The target is a PadR family transcriptional regulator from Halomicroarcula.

Target sequence, possibly one domain of the protein (its residues carry no prefix): MTTWHECSGFQRDLLQAIAALTTRDEAPYGLGLKTYLEDHYDDPINHSRMYQNLDKLVEAGLITREPLNDRTNAYRLTEDGWSLLHRHVGDLTDIFHEGATNTRECNR

Starting antibody Fv (heavy chain H: and light chain L:, each numbered sequentially): VH: EVQLVESGGGLVQPGGSLRLSCAASGFTLSEYAMDWVRQAPGKGLEWVADVSKGFTKMIYNQRFKGRFTLSVDRSKNTLYLQMNSLRAEDTAVYYCARANRYEGDIEYWGQGTLVTVSS VL: DIQMTQSPSSLSASVGDRVTITCKASQDIKGLLAWYQQKPGKAPKLLIYSADELQTGVPSRFSGSGSGTDFTLTISSLQPEDFATYYCQQRYSSPVTFGQGTKVEIK

Folding the sequences together gives this model.
């Protein structure tokens, strides 16, 4: 089982970008992913770094590569990729519930 | 070392045929999209056709549909352009080119082979 | 087909000048634009891909910018070897199309 913490921060960002574009019915092609992340972050994204990490995520079975056209690939989350993101959301939700519970308990 | 060497150009009569060759070395053809692009004397660049990675799809400029055909010989790592029913306006330098791996932008060009269609 | 229109068609400049060439697409090409340099009797050479990414081995005086339909190639300080014809090209949709070219000549 690949865990959230086994992914680098940039790999986590790529997984989330692929999910975001997919949810918007936009094809997650490389330049589209780069543009998405650069709109949300201050720093420019290195082209080679992005593709090397996309390759690693394909090798890890978290995303697949499919042709968008004869020249350009789109990237899709696998079932494992979606599960990894959903698990992370669950972990965050649990943390927020613990905070609310702890606050109430401390008042008592 | 990446190299693309075109050959097969020359003088041909209208209505004739030529087969252009693009011998690739330093890489495996199937890992890249490959293009033919032409340039008539004193004119701009015009895309002719390409073959996708893995040789799964061949796409032609509609202007040349039915007259030009791509084929590949994996054992020779060579891309071919068969040109039939040639016309004077097909006179051009024909370039073989390799697209880059991820983006698909044309990045490596051969030196071209001249095709002259004249009586 | 996506039409690519370059401006100007030609220009004269001196060594050291800043040169700007524009390319306009007939529709949004999602930044999938490249710039090529071609010298007489030679094959085109890739300078810029994906609108603003510098190809390996290309001098840093070349830069690209733009998005949507409007794109710019800039040469910050023109060198003698930069006198050439420049083409933009889109790869968003088949057929791949090139601009008509911009010839940069010695003043």
């Amino acid at each position: 089982m690949t865990t959230w913490h086994e992914c680098s921060g940039f790999q986590r960002d790529l997984l989330q970008a692929i999910a975001a574009l997919t949810t918007r019915d936009e094809a997650p092609y490389g330049l589209g992913l780069k543009t998405y992340l650069e709109d949300h972050y201050d720093d420019p994204i290195n082209h080679s770094r992005m593709y090397q990490n996309l390759d690693k995520l394909v090798e890890a079975g978290l995303i697949t590569r499919e042709p968008l056209n004869d020249r350009t690939n789109a990237y899709r989350l696998t079932e494992d990729g979606w599960s990894l993101l959903h698990r992370h959301v669950g972990d965050l939700t649990d943390i927020f519930h613990e905070g609310a519970t702890n606050t109430r308990e401390c008042n008592r | 070392e990446v190299q693309l060497v075109e050959s097969g150009g020359g003088l041909v009569q209208p209505g004739g045929s030529l087969r252009l060759s693009c011998a690739a070395s330093g890489f495996t053809l199937s890992e890249y999209a490959m293009d033919w692009v032409r340039q008539a004397p004193g004119k701009g660049l015009e895309w002719v056709a390409d073959v996708s990675k893995g040789f799964t799809k061949m796409i032609y400029n509609q202007r040349f549909k039915g007259r030009f055909t791509l084929s590949v010989d994996r054992s020779k790592n060579t891309l071919y352009l068969q040109m039939n029913s040639l016309r004077a306006e097909d006179t051009a330098v024909y370039y073989c080119a390799r697209a880059n791996r991820y983006e698909g932008d044309i990045e490596y060009w051969g030196q071209g082979t001249l095709v002259t269609v004249s009586s | 087909d996506i039409q690519m229109t370059q401006s100007p068609s030609s220009l004269s400049a001196s060594v050291g000048d800043r040169v700007t060439i524009t390319c306009k697409a007939s529709q949004d090409i999602k930044g999938l634009l490249a710039w090529y340099q071609q010298k007489p009797g030679k094959a085109p050479k890739l300078l810029i891909y994906s609108a603003d990414e510098l190809q390996t081995g290309v001098p840093s005086r070349f830069s690209g910018s733009g998005s949507g339909t409007d794109f710019t190639l800039t040469i910050s300080s023109l060198q003698p070897e930069d006198f050439a014809t420049y083409y933009c090209q889109q790869r968003y949709s088949s057929p791949v199309t090139f601009g008509q070219g911009t010839k940069v000549e010695i003043k």

Every structure and outcome here is a computed prediction, and none rests on a binding measurement.

## Round 1: H:A33V

Q: H:A33 in CDR-H1 only grazes the target's D70. What does H:A33V do?

A: It is predicted to boost binding, and this design becomes the parent, the one that further substitutions build on. The valine rests against R71, while L:R91 gives up its own packing there. The larger nonpolar side chain probably fills space beside this target loop better.

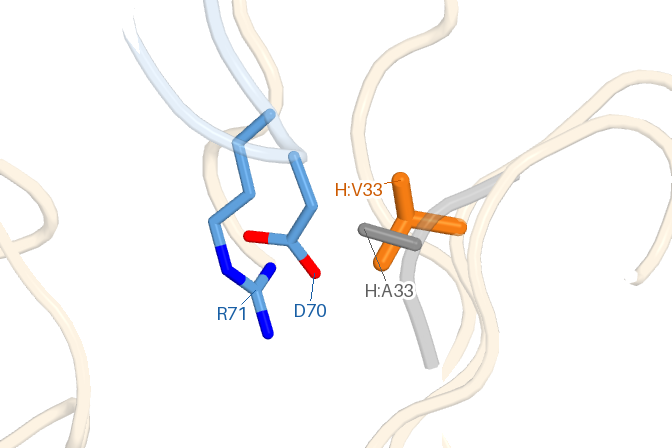
H:A33V beside D70 and R71, with the old side chain gray, the new one orange and target residues blue. Throughout, dashed lines are the polar contacts of just the one model drawn; some don't hold up in repeat predictions, and the text doesn't count them.

## Round 2: H:D35Y

Q: H:D35 in CDR-H1 forms a salt bridge with R71. How does H:D35Y fare?

A: The predicted loss is large, and the parent stays. The complex cannot be modelled with confidence, so there are no new contacts to interpret. A bulky ring may simply not fit where R71 meets the antibody.

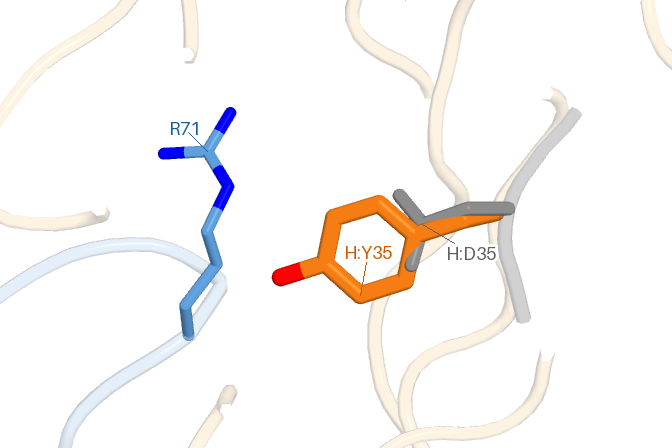
H:D35Y, shown with the target's R71.

## Round 3: H:D35E + H:S52G + H:Y102F + L:G31N

Q: H:D35 pairs with R71, H:S52 brushes D70 and L:G31 brushes Y29. H:Y102 in CDR-H3 lies against Y51 and hydrogen-bonds to D55. What follows from H:D35E + H:S52G + H:Y102F + L:G31N?

A: The result is a poorer predicted binder and is set aside. The antibody shifts on the target. H:E35 keeps the salt bridge and L:N31 the light touch, but H:G52 has no stable contact. H:F102 still meets Y51 but lacks the hydroxyl that bonded to D55, a plausible cost, though no single substitution can be blamed.

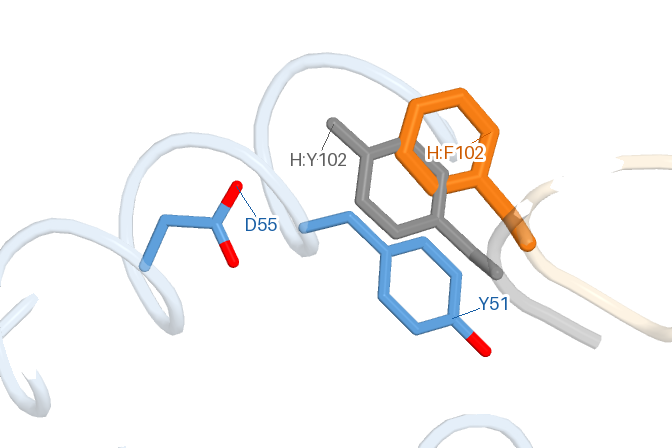
H:Y102F with Y51 and D55.

## Round 4: L:Y49V

Q: The framework residue L:Y49 leans on H47, in a target helix. What is the effect of L:Y49V?

A: Predicted binding is about unchanged, and the parent is retained. Valine makes no lasting target contact, while H:Y102 gains packing against D55. The two effects may roughly cancel.

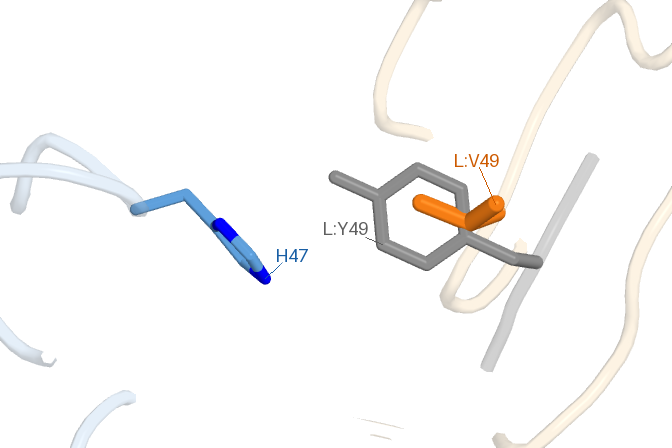
L:Y49V next to the target's H47.

## Round 5: H:E103T + L:A51T + L:E53D + L:R91Y

Q: H:E103 in CDR-H3 touches and hydrogen-bonds to both H47 and Y51. In CDR-L2, L:A51 has no regular partner and L:E53 forms a salt bridge with K34. L:R91 in CDR-L3 has a backbone hydrogen bond with N69 and also bonds to T72. What comes of H:E103T + L:A51T + L:E53D + L:R91Y?

A: The combination outperforms the parent in silico and replaces it. H:T103 keeps only the packing against Y51, while L:D53 holds the K34 bridge and now touches and hydrogen-bonds to H47. L:T51 has no regular partner either, and L:Y91 skims N69 and R71.

Elsewhere, H:Y102 settles against D55, L:K30 gains a backbone hydrogen bond with Y29, and L:S94 bonds to D70. The loops may fit better as a whole, but the credit belongs to the set.

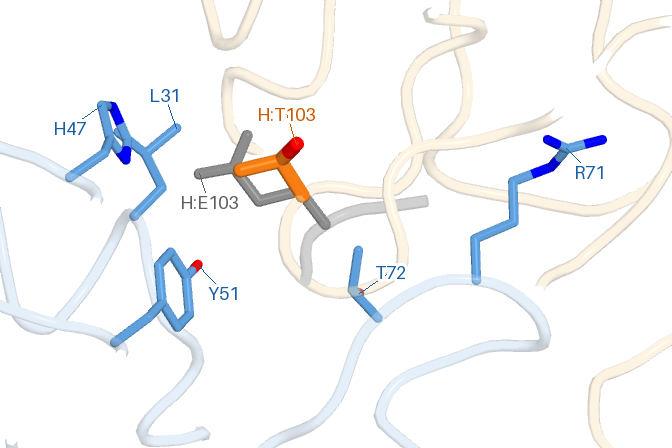
H:E103T among L31, H47, Y51, R71 and T72 of the target.

## Round 6: L:D53N

Q: L:D53 now engages both K34 and H47. What happens with L:D53N, similar in shape but neutral?

A: This substitution is predicted to diminish binding, so aspartate stays. Asparagine makes only a hydrogen bond to K34 and loses H47. The negative charge probably matters beside the positive lysine.

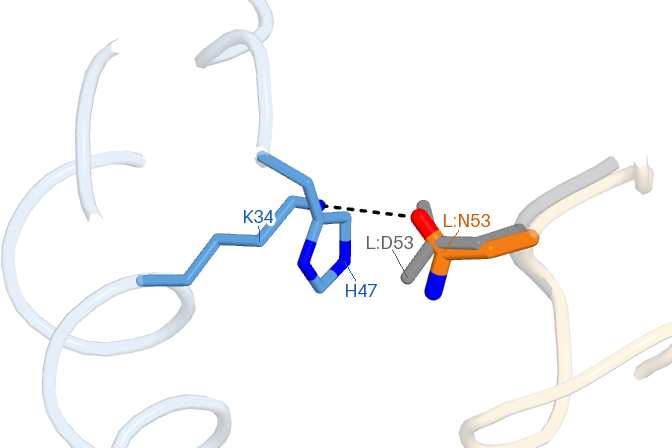
L:D53N with K34 and H47.

## Round 7: H:R101E

Q: H:R101 in CDR-H3 makes only glancing contact with R71. How does the charge reversal H:R101E turn out?

A: It brings a predicted gain and is carried forward. Glutamate also hardly reaches R71, but neighbouring H:Y102 gains a backbone hydrogen bond with T72. Less positive charge near R71 may ease repulsion and help the loop settle.

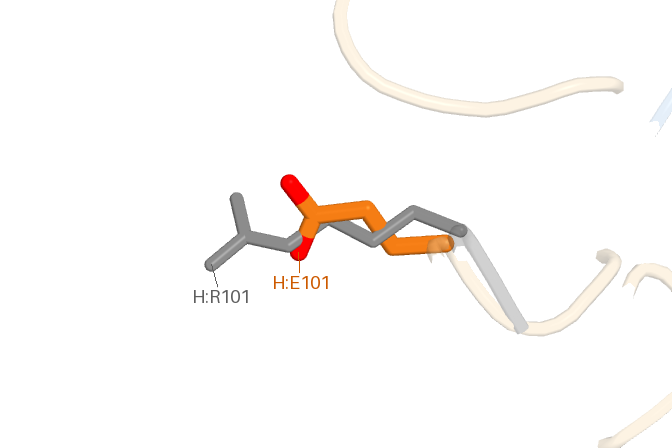
H:R101E, with no target residue near enough to be drawn.

## Round 8: H:G104Q

Q: H:G104 in CDR-H3 makes a backbone hydrogen bond with R71. What does adding a side chain through H:G104Q do?

A: The variant underperforms in silico and is dropped. The backbone bond survives, but H:V33 loses its contact with R71, and H:Y102 loses both its packing and its hydrogen bond with D55. A side chain here seems to disturb the fit of other residues.

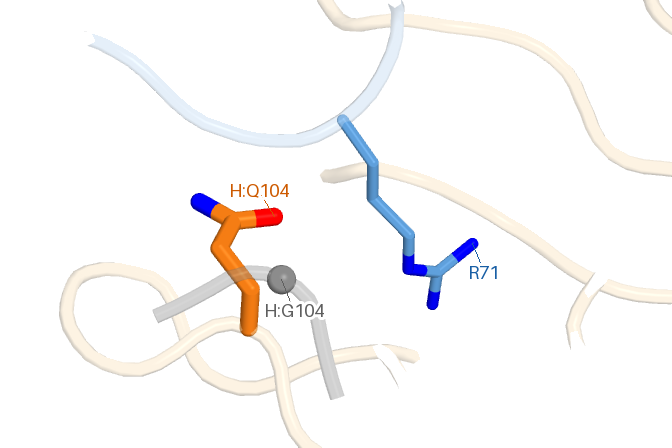
H:G104Q beside R71.

## Round 9: L:Y49F

Q: L:Y49 still rests on H47. What if L:Y49F removes just its hydroxyl?

A: This is a better predicted binder and the new parent. Phenylalanine lies against H47 as tyrosine did, so the contacts do not explain the gain. Perhaps the site suits a ring with no polar group to accommodate.

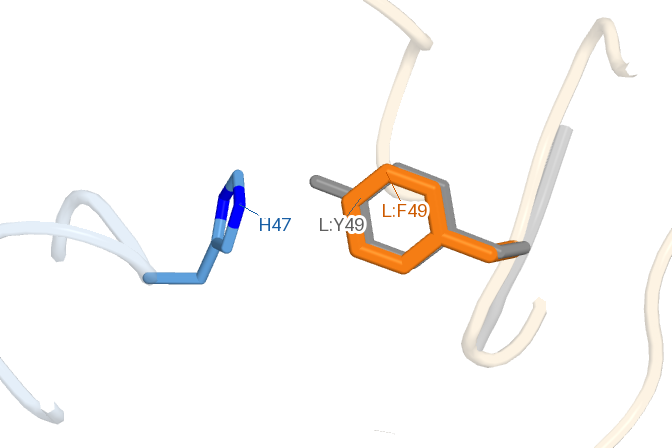
L:Y49F with the target's H47.

## Round 10: H:E101I + H:T103E + L:T51A + L:D53E

Q: In this parent, H:E101 grazes R71, H:T103 sits against Y51, L:T51 has no stable contact, and L:D53 only brushes K34 and H47. How does H:E101I + H:T103E + L:T51A + L:D53E compare?

A: It gives a predicted loss, and the parent stands. H:E103 regains its packing and hydrogen bonds with H47 and Y51, and L:E53 bridges to K34, while contacts at H:I101 and L:A51 are unchanged. However, H:D50 now lies near the like-charged D70. That repulsion, or the cost of burying a glutamate, may outweigh the added bonds, but the individual effects cannot be separated.

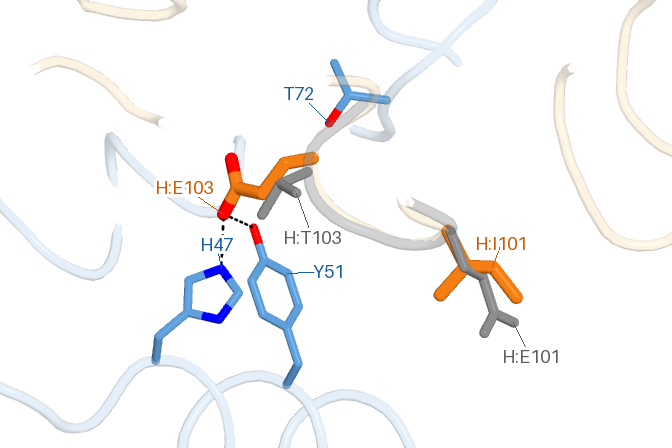
H:T103E and H:E101I with H47, Y51 and T72.

## Round 11: L:F49G

Q: The ring of L:F49 contacts H47. What is the result of L:F49G?

A: The design is a poorer predicted binder, so phenylalanine remains. Glycine loses H47. H:Y102 trades its backbone bond with T72 for one with N73, while T72 gains a backbone bond with H:T103 and packing from L:L32. These adjustments apparently cannot make up for removing the whole side chain.

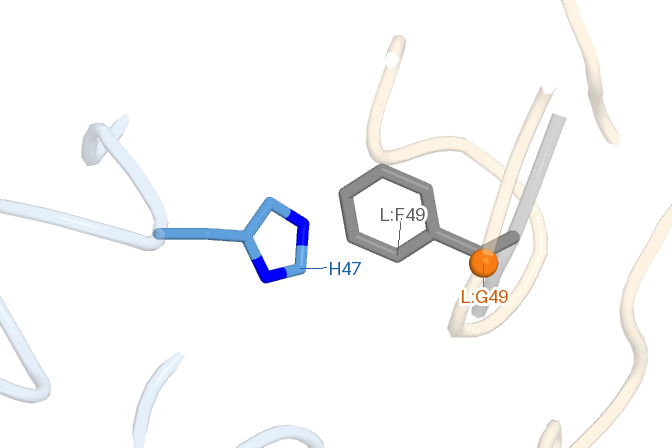
L:F49G near the target's H47.

## Round 12: L:G31V

Q: L:G31 in CDR-L1 lightly touches the target's L31. How does L:G31V fare?

A: It is predicted to diminish binding sharply and is discarded. Valine makes the same faint contact, but L:K30 loses its backbone bond with Y29, L:L32 its packing against Y29, and H:Y102 its backbone bond with T72. A branched side chain probably distorts a loop shape that glycine allows.

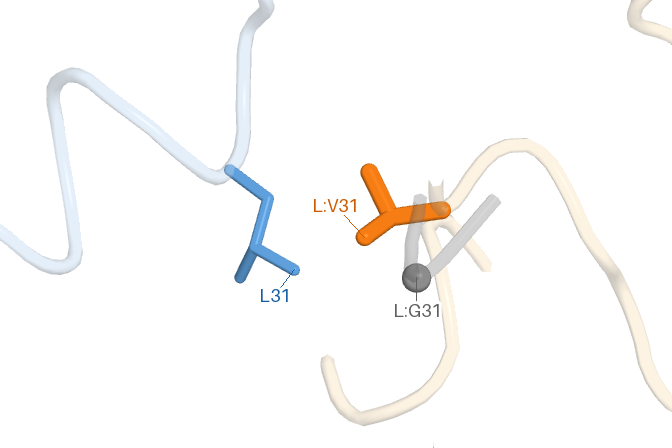
L:G31V with the target's L31.

## Round 13: L:V96I

Q: L:V96 in CDR-L3 sits against R71. What does the slightly larger side chain of L:V96I do?

A: The substitution is about neutral in silico, and valine is kept. Isoleucine also meets R71, while the hydrogen bond from L:S94 to D70 disappears. The extra carbon seems tolerated without offering an advantage.

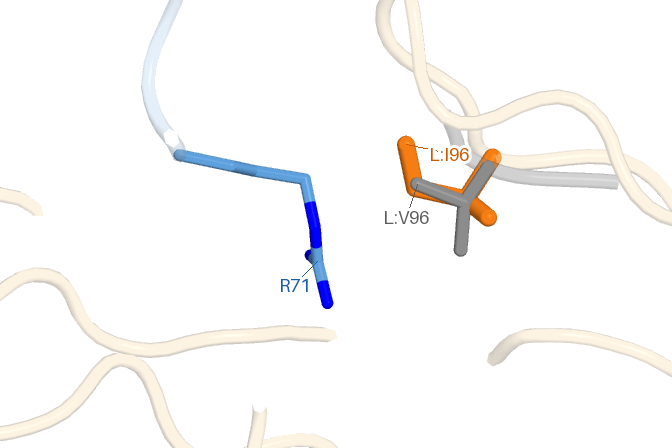
L:V96I beside R71.

## Round 14: H:G104D

Q: H:G104 bonds through its backbone to the positively charged R71. What happens with the acidic H:G104D?

A: There is a large predicted loss, and glycine stays. The backbone bond persists, H:Y102 reaches S48, and H:T103 and L:D53 engage H47. Yet H:V33 parts from R71 and H:Y102 from D55, just as with glutamine. The shared pattern suggests that this position needs glycine's small size or flexibility.

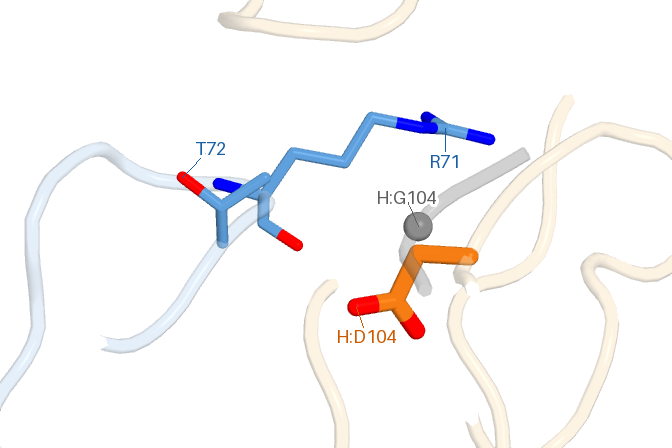
H:G104D with R71 and T72.

## Round 15: H:V33N + H:N100S + H:Y102I + H:G104D

Q: R71 is flanked by H:V33, grazed by H:N100 and bonded to H:G104, while H:Y102 engages Y51, D55 and T72. What does H:V33N + H:N100S + H:Y102I + H:G104D produce?

A: A far poorer predicted binder, which is not kept. The antibody shifts, H:N33 and H:S100 make no stable contact, H:I102 lies against H47 and Y51, and H:D104 keeps the backbone bond. H:T103 moves from Y51 to H47, L:D53 bonds to H47, and L:Y91 gains a backbone bond with R71.

The salt bridges from H:D35 to R71 and H:K57 to D70 both break, suggesting a loosened hold on that target loop. H:G104D caused a large predicted loss alone and may account for much of this one.

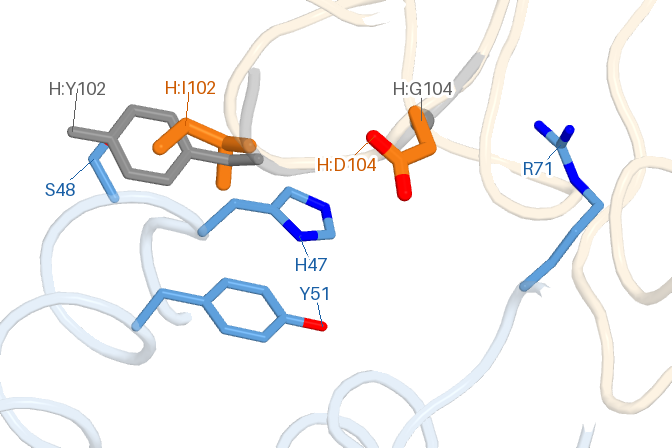
H:Y102I and H:G104D with H47, S48, Y51 and R71, the old binder laid onto the new pose.

## Round 16: H:D35P

Q: H:D35 retains its salt bridge with R71 in the parent. What is the effect of H:D35P?

A: Predicted binding hardly changes, and the parent stays. Proline only skims R71, so the bridge appears dispensable, perhaps because H:D50 also pairs with that arginine. This points to bulk as the likelier problem with tyrosine in round 2.

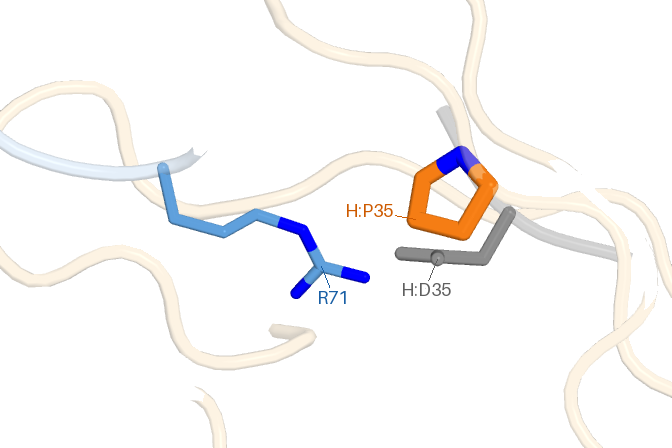
H:D35P, shown with R71.

## The resulting design

The best design comes from round 9 and is a far better predicted binder than the start. It carries H:A33V + H:R101E + H:E103T + L:Y49F + L:A51T + L:E53D + L:R91Y, and its interface is modelled with confidence.

Final sequences: VH: EVQLVESGGGLVQPGGSLRLSCAASGFTLSEYVMDWVRQAPGKGLEWVADVSKGFTKMIYNQRFKGRFTLSVDRSKNTLYLQMNSLRAEDTAVYYCARANEYTGDIEYWGQGTLVTVSS VL: DIQMTQSPSSLSASVGDRVTITCKASQDIKGLLAWYQQKPGKAPKLLIFSTDDLQTGVPSRFSGSGSGTDFTLTISSLQPEDFATYYCQQYYSSPVTFGQGTKVEIK

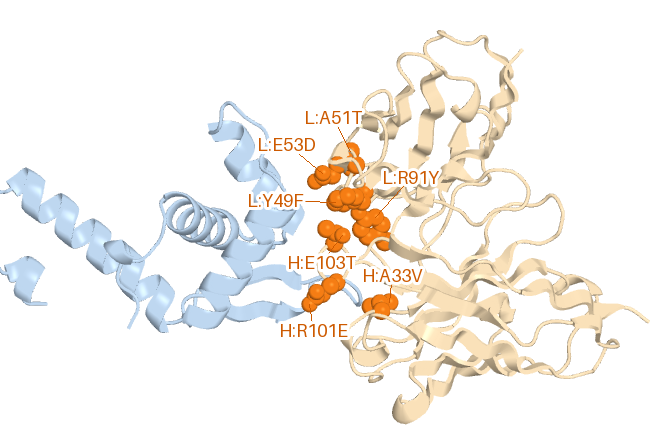
The whole final complex, with the target pale blue, the binder pale orange and side chains that differ from the start as orange spheres.

## What this target wants from a binder

The predictions favor surrounding the target loop from N69 to T72. R71 takes modest nonpolar side chains at H:V33 and L:V96, a backbone bond from H:G104, and acids at H:D50 and H:D35, the latter replaceable by proline. Glutamate is preferred to arginine at H:101. H:K57 and L:S94 supply a positive charge and a hydrogen bond for D70, while L:Y91 and L:Y92 make backbone bonds with N69.

On the helices, the favored design uses H:Y102 to reach both Y51 and D55, H:T103 against Y51, and phenylalanine at L:49 against H47. Near K34, aspartate is preferred to asparagine at L:53. L:K30, L:L32 and L:S50 cover the target's Y29 and L31.

The predictions argue against replacing glycine at H:104, putting valine at L:31 or a bulky ring at H:35, and stripping the side chain from L:49. They also suggest that added hydrogen bonds are no guarantee of a gain when the surrounding fit changes.